Client: The target is an ASCH domain-containing protein from Bacillales: MTNGIFISIKPPYCKLIKSREKVNEFRSKIPKQPIKYFWVYESAPSSSLKYCAIVGTPVHFPDKVEEVGNGDLSFNEGNSKYTYAYPILKLYELTEAIPLNILKEMYQFSPPQGFAYCARYPELDPYLKNHAQWREVF

The starting design is a 64-residue minibinder: MTVAEAIEHAFSYSPEEQERVRQENRARARELAREAGLTVRQLAEPRRPGETAAELRQRLRRGQ

Co-folded model of the target and the binder:
Amino acid sequence: MTNGIFISIKPPYCKLIKSREKVNEFRSKIPKQPIKYFWVYESAPSSSLKYCAIVGTPVHFPDKVEEVGNGDLSFNEGNSKYTYAYPILKLYELTEAIPLNILKEMYQFSPPQGFAYCARYPELDPYLKNHAQWREVF
Amino acid sequence: MTVAEAIEHAFSYSPEEQERVRQENRARARELAREAGLTVRQLAEPRRPGETAAELRQRLRRGQ
């Protein structure tokens, strides 16, 4: 049982997360169990695992988020396909991103199309938690 | 602090701690809006890929 998932985020949105210009991660489907952290795979062209995001309780539309960052207004107006918003509470960045070829070779990792439970990768998740080197972004 | 310690701490994030993060986000949005010459509402609009706040301001001016 884990409270974490792997997700894929495109490089432009990762940039906005790092600058705190994007403060919610929006999803159309979420896990049944409470999620407290994301391992973030940054998609092409980066194609690397890069971040750990600590997240709060998701907001379910039509409940609203504060309109202070990228996508918040569209979510609140119901003008997006997303019905859930995870507030991003903290962000950590790997000191060295792990490229997809290494993730595939060592951990049989596939970039998630939606999300993947951390339990699917019983060697990668503990490595990231306990051995990988991180810096705090915010 | 290790990320493992941060994950353990996340289980104890109270509603009050989450509200503190919301307050920080609000304050940062106001600062960024002021610096970029935008409103906070404009920062809440979706951006084009890779678009900075300055580039957003230029686009909104030209879109008139």

Where does it sit?

Consultant: Binder helix 1 lies on a largely hydrophobic patch of target strands, including W39, I54 and Y92. Helix 2 runs past target L89, R20 and V68, while helix 3 and the following loop meet the target between E67 and E77. These structures are computed rather than measured, as is every outcome, which comes from comparing predicted interfaces. Each variant is made from, and judged against, the best design so far, called the template.

Client: What does R41M do in helix 3?

Consultant: It is predicted to bind worse. Binder R41 forms salt bridges with target E67 and E77 and rests against L73. Methionine finds no lasting partner, and binder V40 also loses target V68. This acidic spot probably favors a positive charge.

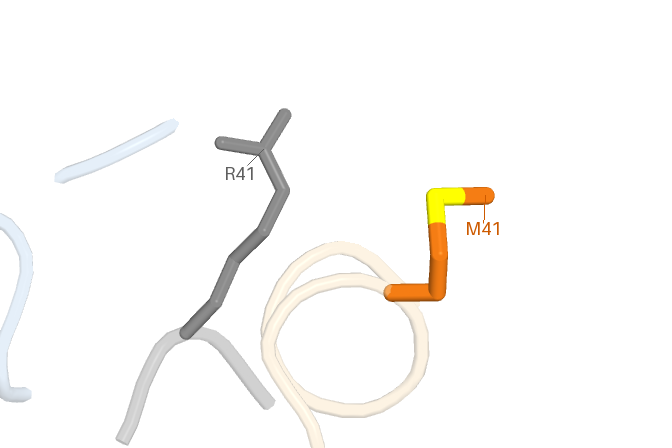
R41M, with the old binder laid onto the new pose, shows the old side chain in gray and the new in orange; target residues, blue in close-ups, are too distant to be drawn here. Only one of the repeated predictions is pictured each time, with dashes for its possible hydrogen bonds; the description keeps to bonds found in a majority of the models.

Client: And R26P, in helix 2?

Consultant: Predicted binding is far worse. Proline touches target E66 and V68 but lacks arginine's salt bridge to E66, and the binder's R47 backbone loses its hydrogen bond to target N70. Proline has no amide hydrogen to support a helix, so distortion of helix 2 is a likely cause.

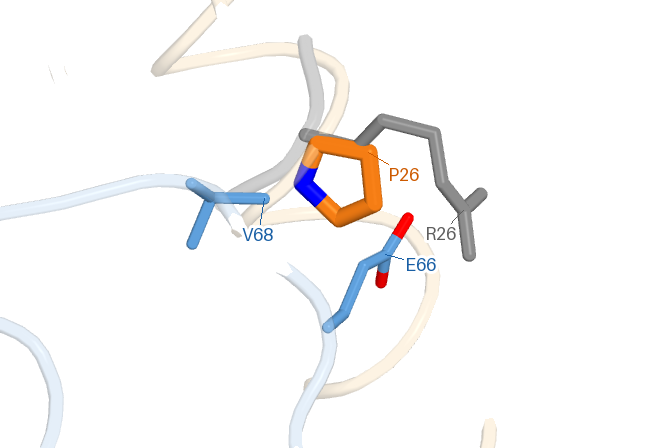
R26P is shown with target E66 and V68.

Client: How does R41L compare with the template?

Consultant: This variant is predicted to bind worse. Leucine preserves the contact with target L73 but cannot pair with E67 or E77, and contacts along binder helix 2 rearrange. Together with methionine, it suggests that hydrophobic bulk cannot replace arginine's charge here.

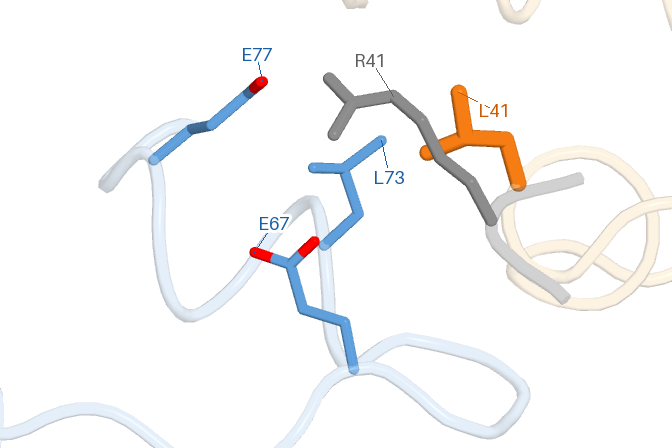
R41L is shown with target E67, L73 and E77.

Client: What about its neighbor, with V40N?

Consultant: That is also predicted to bind worse. Binder V40 sits against target V68, whereas asparagine only grazes E67. Farther away, binder E24 loses its salt bridge to target R20. A polar amide seems a poor partner for the nonpolar V68.

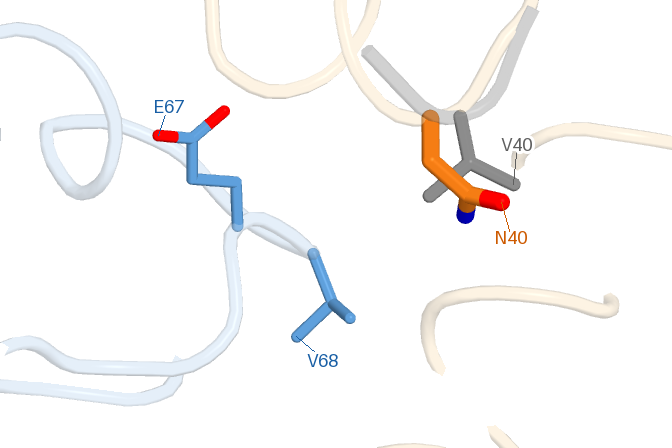
V40N appears beside target E67 and V68.

Client: What happens with N25F in helix 2?

Consultant: The prediction is worse binding. Binder N25 hydrogen-bonds to target R20 and touches V23. The ring reaches target R20, V23, I88 and F138 but cannot make that bond. Binder E24 also loses its salt bridge to target R20, and binder R28 its hydrogen bond to target S19. The added packing apparently does not repay the polar losses.

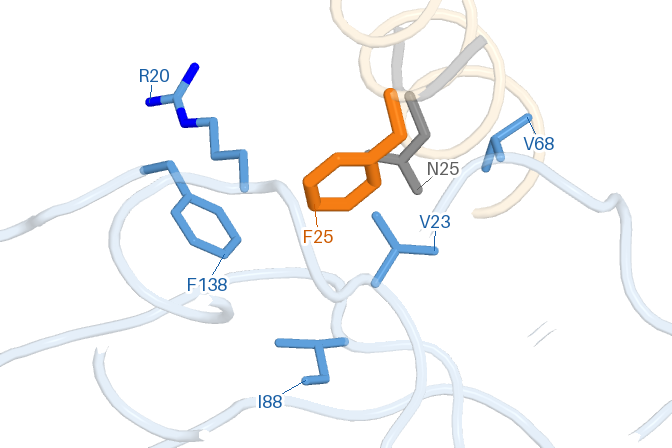
N25F is drawn among target R20, V23, V68, I88 and F138.

Client: And A29S, a turn farther along?

Consultant: Predicted binding is about the same, so the template keeps alanine. Serine lies against target V68 as alanine does and adds a hydrogen bond to its backbone, while binder V40 loses touch with V68. The small hydroxyl appears to fit, with no net benefit.

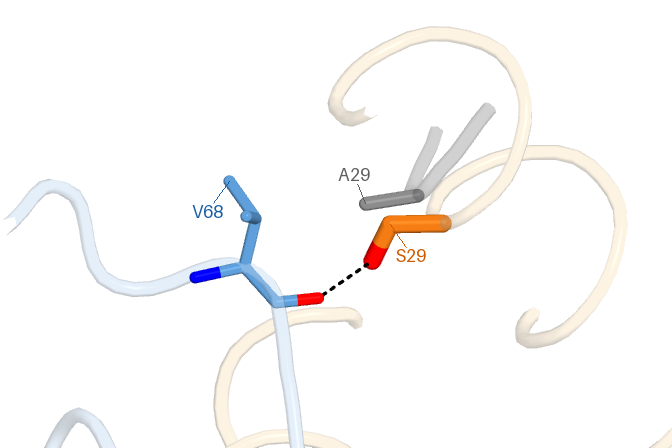
A29S is shown with target V68.

Client: What does R28W do in the same helix?

Consultant: It is predicted to bind worse. Binder R28 lies against target R20, despite their like charges, and hydrogen-bonds to the backbone of target S19. Tryptophan keeps the packing and removes the repulsion but gives up the bond, which may matter more.

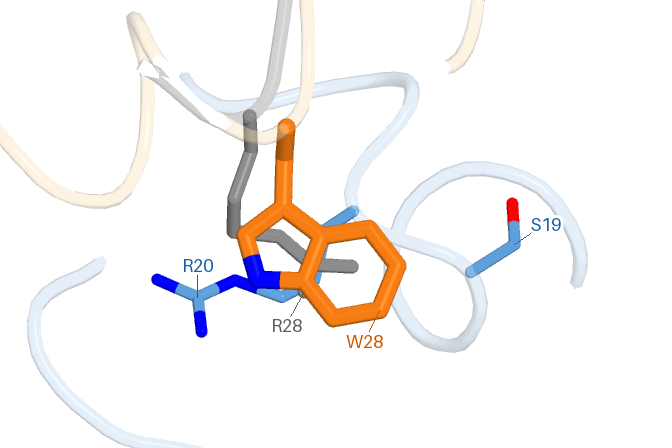
R28W appears with target S19 and R20.

Client: Suppose A4D in helix 1 comes together with R28D?

Consultant: The pair is predicted to bind far worse. In the template, binder A4 only brushes target K129 and N130, and binder R28 engages target S19 and R20. Acids near those basic target residues might look attractive, but the variant cannot be placed reliably on the target. Contacts therefore cannot explain the result, and neither substitution can be blamed alone.

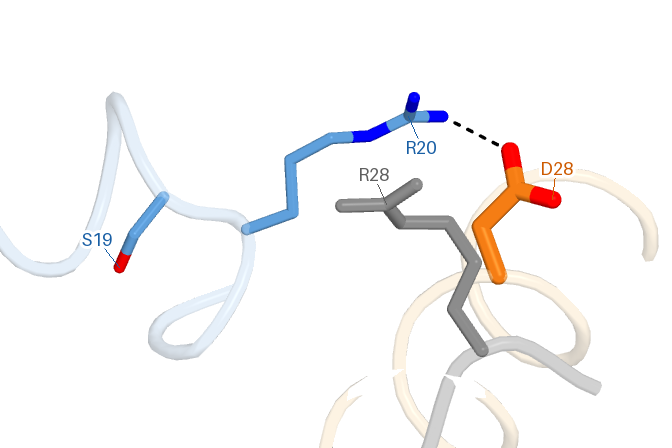
R28D is shown with target S19 and R20.

Client: How does R26L fare?

Consultant: It is predicted to bind about as well as the template, which stays. Leucine trades the salt bridge with target E66 for packing against V23, E66 and V68. Among other shifts in helix 2, binder R22 now pairs with target E66, perhaps compensating. This suggests that proline's trouble at position 26 lies mainly in the backbone.

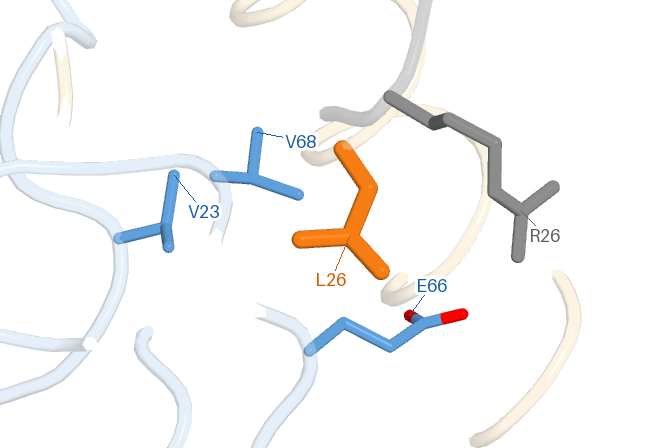
R26L is drawn with target V23, E66 and V68.

Client: What about Q18E, early in helix 2?

Consultant: This variant is predicted to bind better and becomes the template. Glutamine only skims target G56, T57 and L89. Glutamate settles against G56 and L89 and hydrogen-bonds to both the backbone and side chain of T57. A carboxylate is a strong acceptor, which plausibly outweighs the loss of binder R28's bond to target S19.

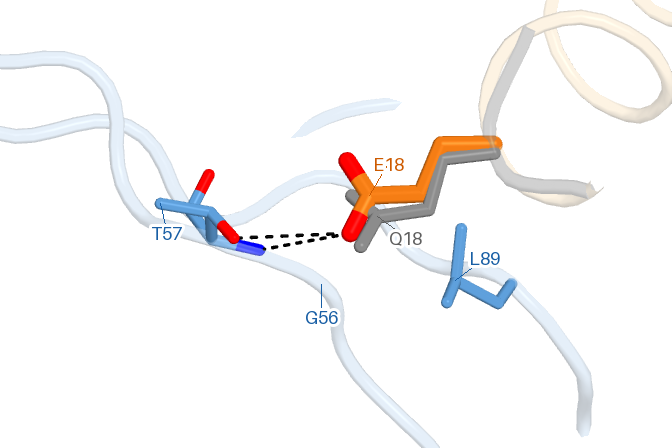
Q18E is shown with target G56, T57 and L89.

Client: With E18 in the binder, what does A29F do?

Consultant: Binding is predicted to be far worse. The ring extends alanine's contact with target V68 to G69, but binder E18 loses its hydrogen bonds to target T57, and binder A44 comes away from target E67. A large side chain against this loop probably pushes the binder out of position.

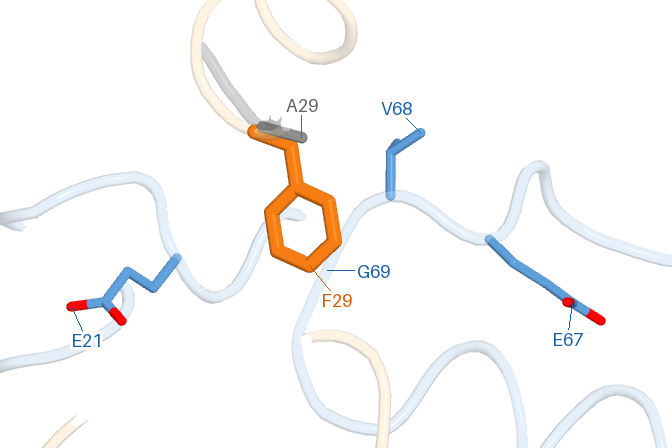
A29F appears among target E21, E67, V68 and G69.

Client: And A53L, in helix 4?

Consultant: It is predicted to bind better and is carried forward. Alanine and leucine both make only glancing contact with target E21, so direct contacts do not explain the gain. The effect may be indirect, since binder R28 regains its bond to target S19 and binder R47 now packs against target E21.

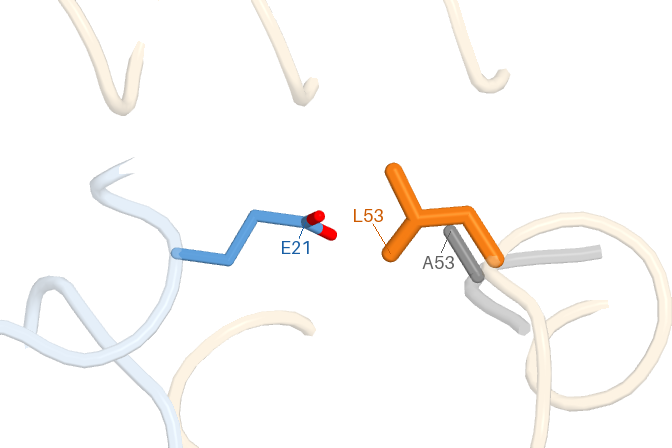
A53L is shown with target E21.

Client: What happens with R47Y, in the loop after helix 3?

Consultant: Far worse binding is predicted. Binder R47 forms a salt bridge with target E21, and its backbone hydrogen-bonds to target N70. Tyrosine touches target L16 and N70 but keeps neither polar link, and binder R28 again loses target S19. The charge pair likely holds this loop in place.

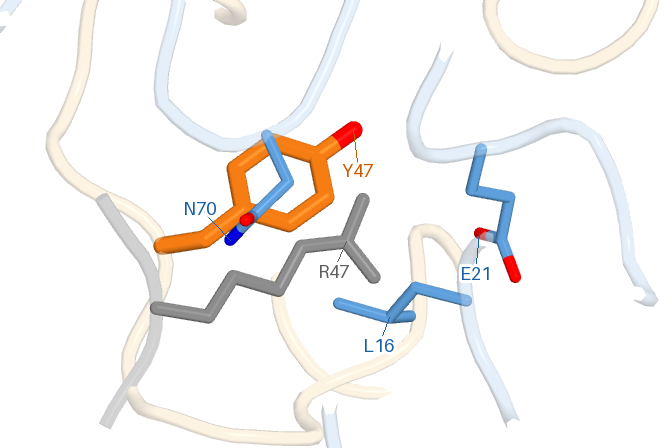
R47Y is drawn with target L16, E21 and N70.

Client: How about the binder loop substitutions Y13G and E45V together?

Consultant: They are predicted to bind better, and both enter the template. Glycine gives up tyrosine's contact with target L89. Valine only brushes target N70, G71 and L73, where glutamate rests against L73. The backbone of binder M1 gains a hydrogen bond to target Y92. The thinner local contacts do not explain the improvement, and neither substitution can take the credit alone.

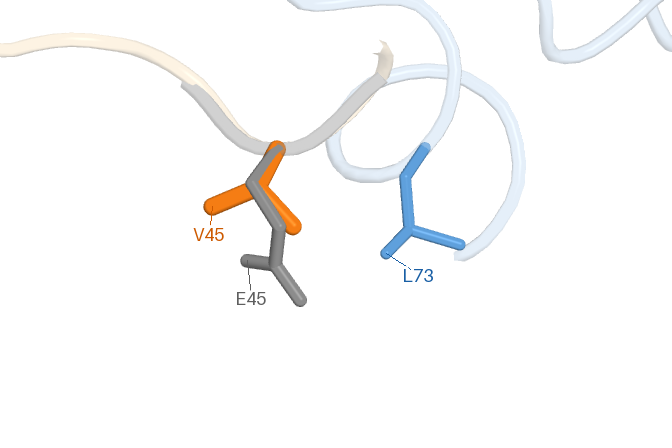
E45V is shown with target L73.

Client: What does A29W do on this template?

Consultant: It is predicted to bind far worse. Like phenylalanine, tryptophan reaches beyond target V68 to G69. Meanwhile binder R28 parts from target R20, binder V40 parts from target V68, and binder R41 loses its salt bridge to target E67. Since serine is tolerated and both rings are costly, size looks like the constraint.

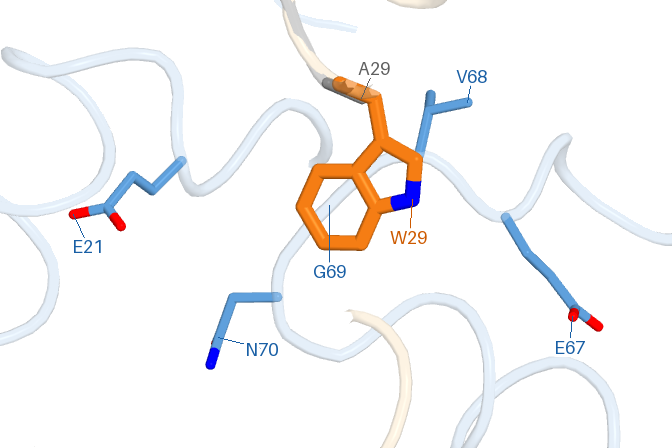
A29W appears with target E21, E67, V68, G69 and N70.

Client: And I7L, in helix 1?

Consultant: Predicted binding is essentially unchanged, and the template keeps isoleucine. Leucine retains target Y37, W39 and K129 and picks up I54, which binder A6 loses. Binder M1 shifts its backbone bonding from target Y92 to Q133 and W134. The patch seems to accept either hydrophobic shape.

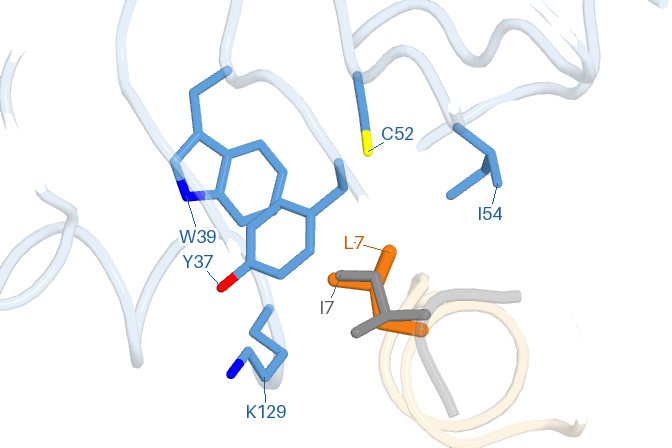
I7L is drawn among target Y37, W39, C52, I54 and K129.

Client: What about A6S with F11S, in that same helix?

Consultant: The variant is predicted to bind about the same and is not adopted. Binder S6 keeps alanine's contacts with target I54 and Y92 and adds a hydrogen bond to Y92. Binder S11 exchanges the ring's packing against target N3 and K36 for a hydrogen bond to N3. Each substitution could be neutral, or their effects could cancel.

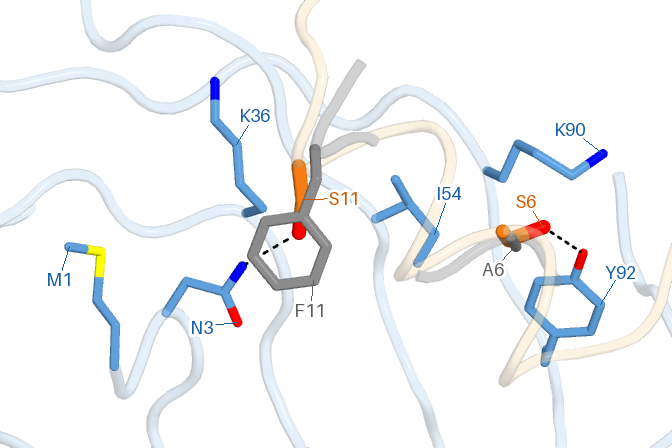
A6S and F11S are shown with target residues including N3, K36, I54 and Y92.

Client: Which design comes out best overall?

Consultant: The one carrying Y13G, Q18E, E45V and A53L. It is predicted to bind far better than the start, with a confidently modelled interface. Its sequence is: MTVAEAIEHAFSGSPEEEERVRQENRARARELAREAGLTVRQLAVPRRPGETLAELRQRLRRGQ

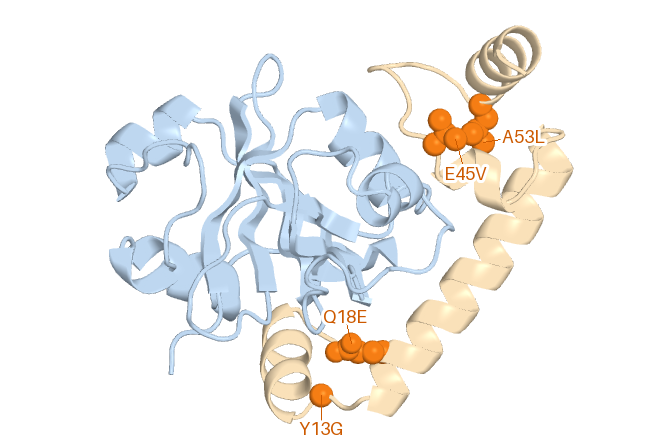
The final complex has the target in pale blue and the binder in pale orange, with side chains that differ from the start as orange spheres.

Client: So what does this target want from a binder?

Consultant: The predictions favor well-placed polar anchors. Binder positions 41 and 47 want arginine, the former for target E67 and E77 and the latter for target E21. Along helix 2, glutamate at 18 suits target T57, asparagine at 25 suits target R20, and arginine at 28 can reach the backbone of target S19.

For packing, they favor valine at binder position 40 against target V68, and accept isoleucine or leucine at 7 against target Y37 and W39. Position 29 should stay small, as alanine or serine. Binder V3 on the aromatic patch and the backbone of binder A44, bonded to target G71 through L73, also carry the modelled interface, though neither is varied. Leucine at binder position 53, and glycine at 13 together with valine at 45, are favored for less clear reasons.

The predictions argue against proline at binder position 26, aromatic bulk at 29, the pairing of aspartates at 4 and 28, and trading the polar anchors at 25, 28, 41 or 47 for hydrophobic contact.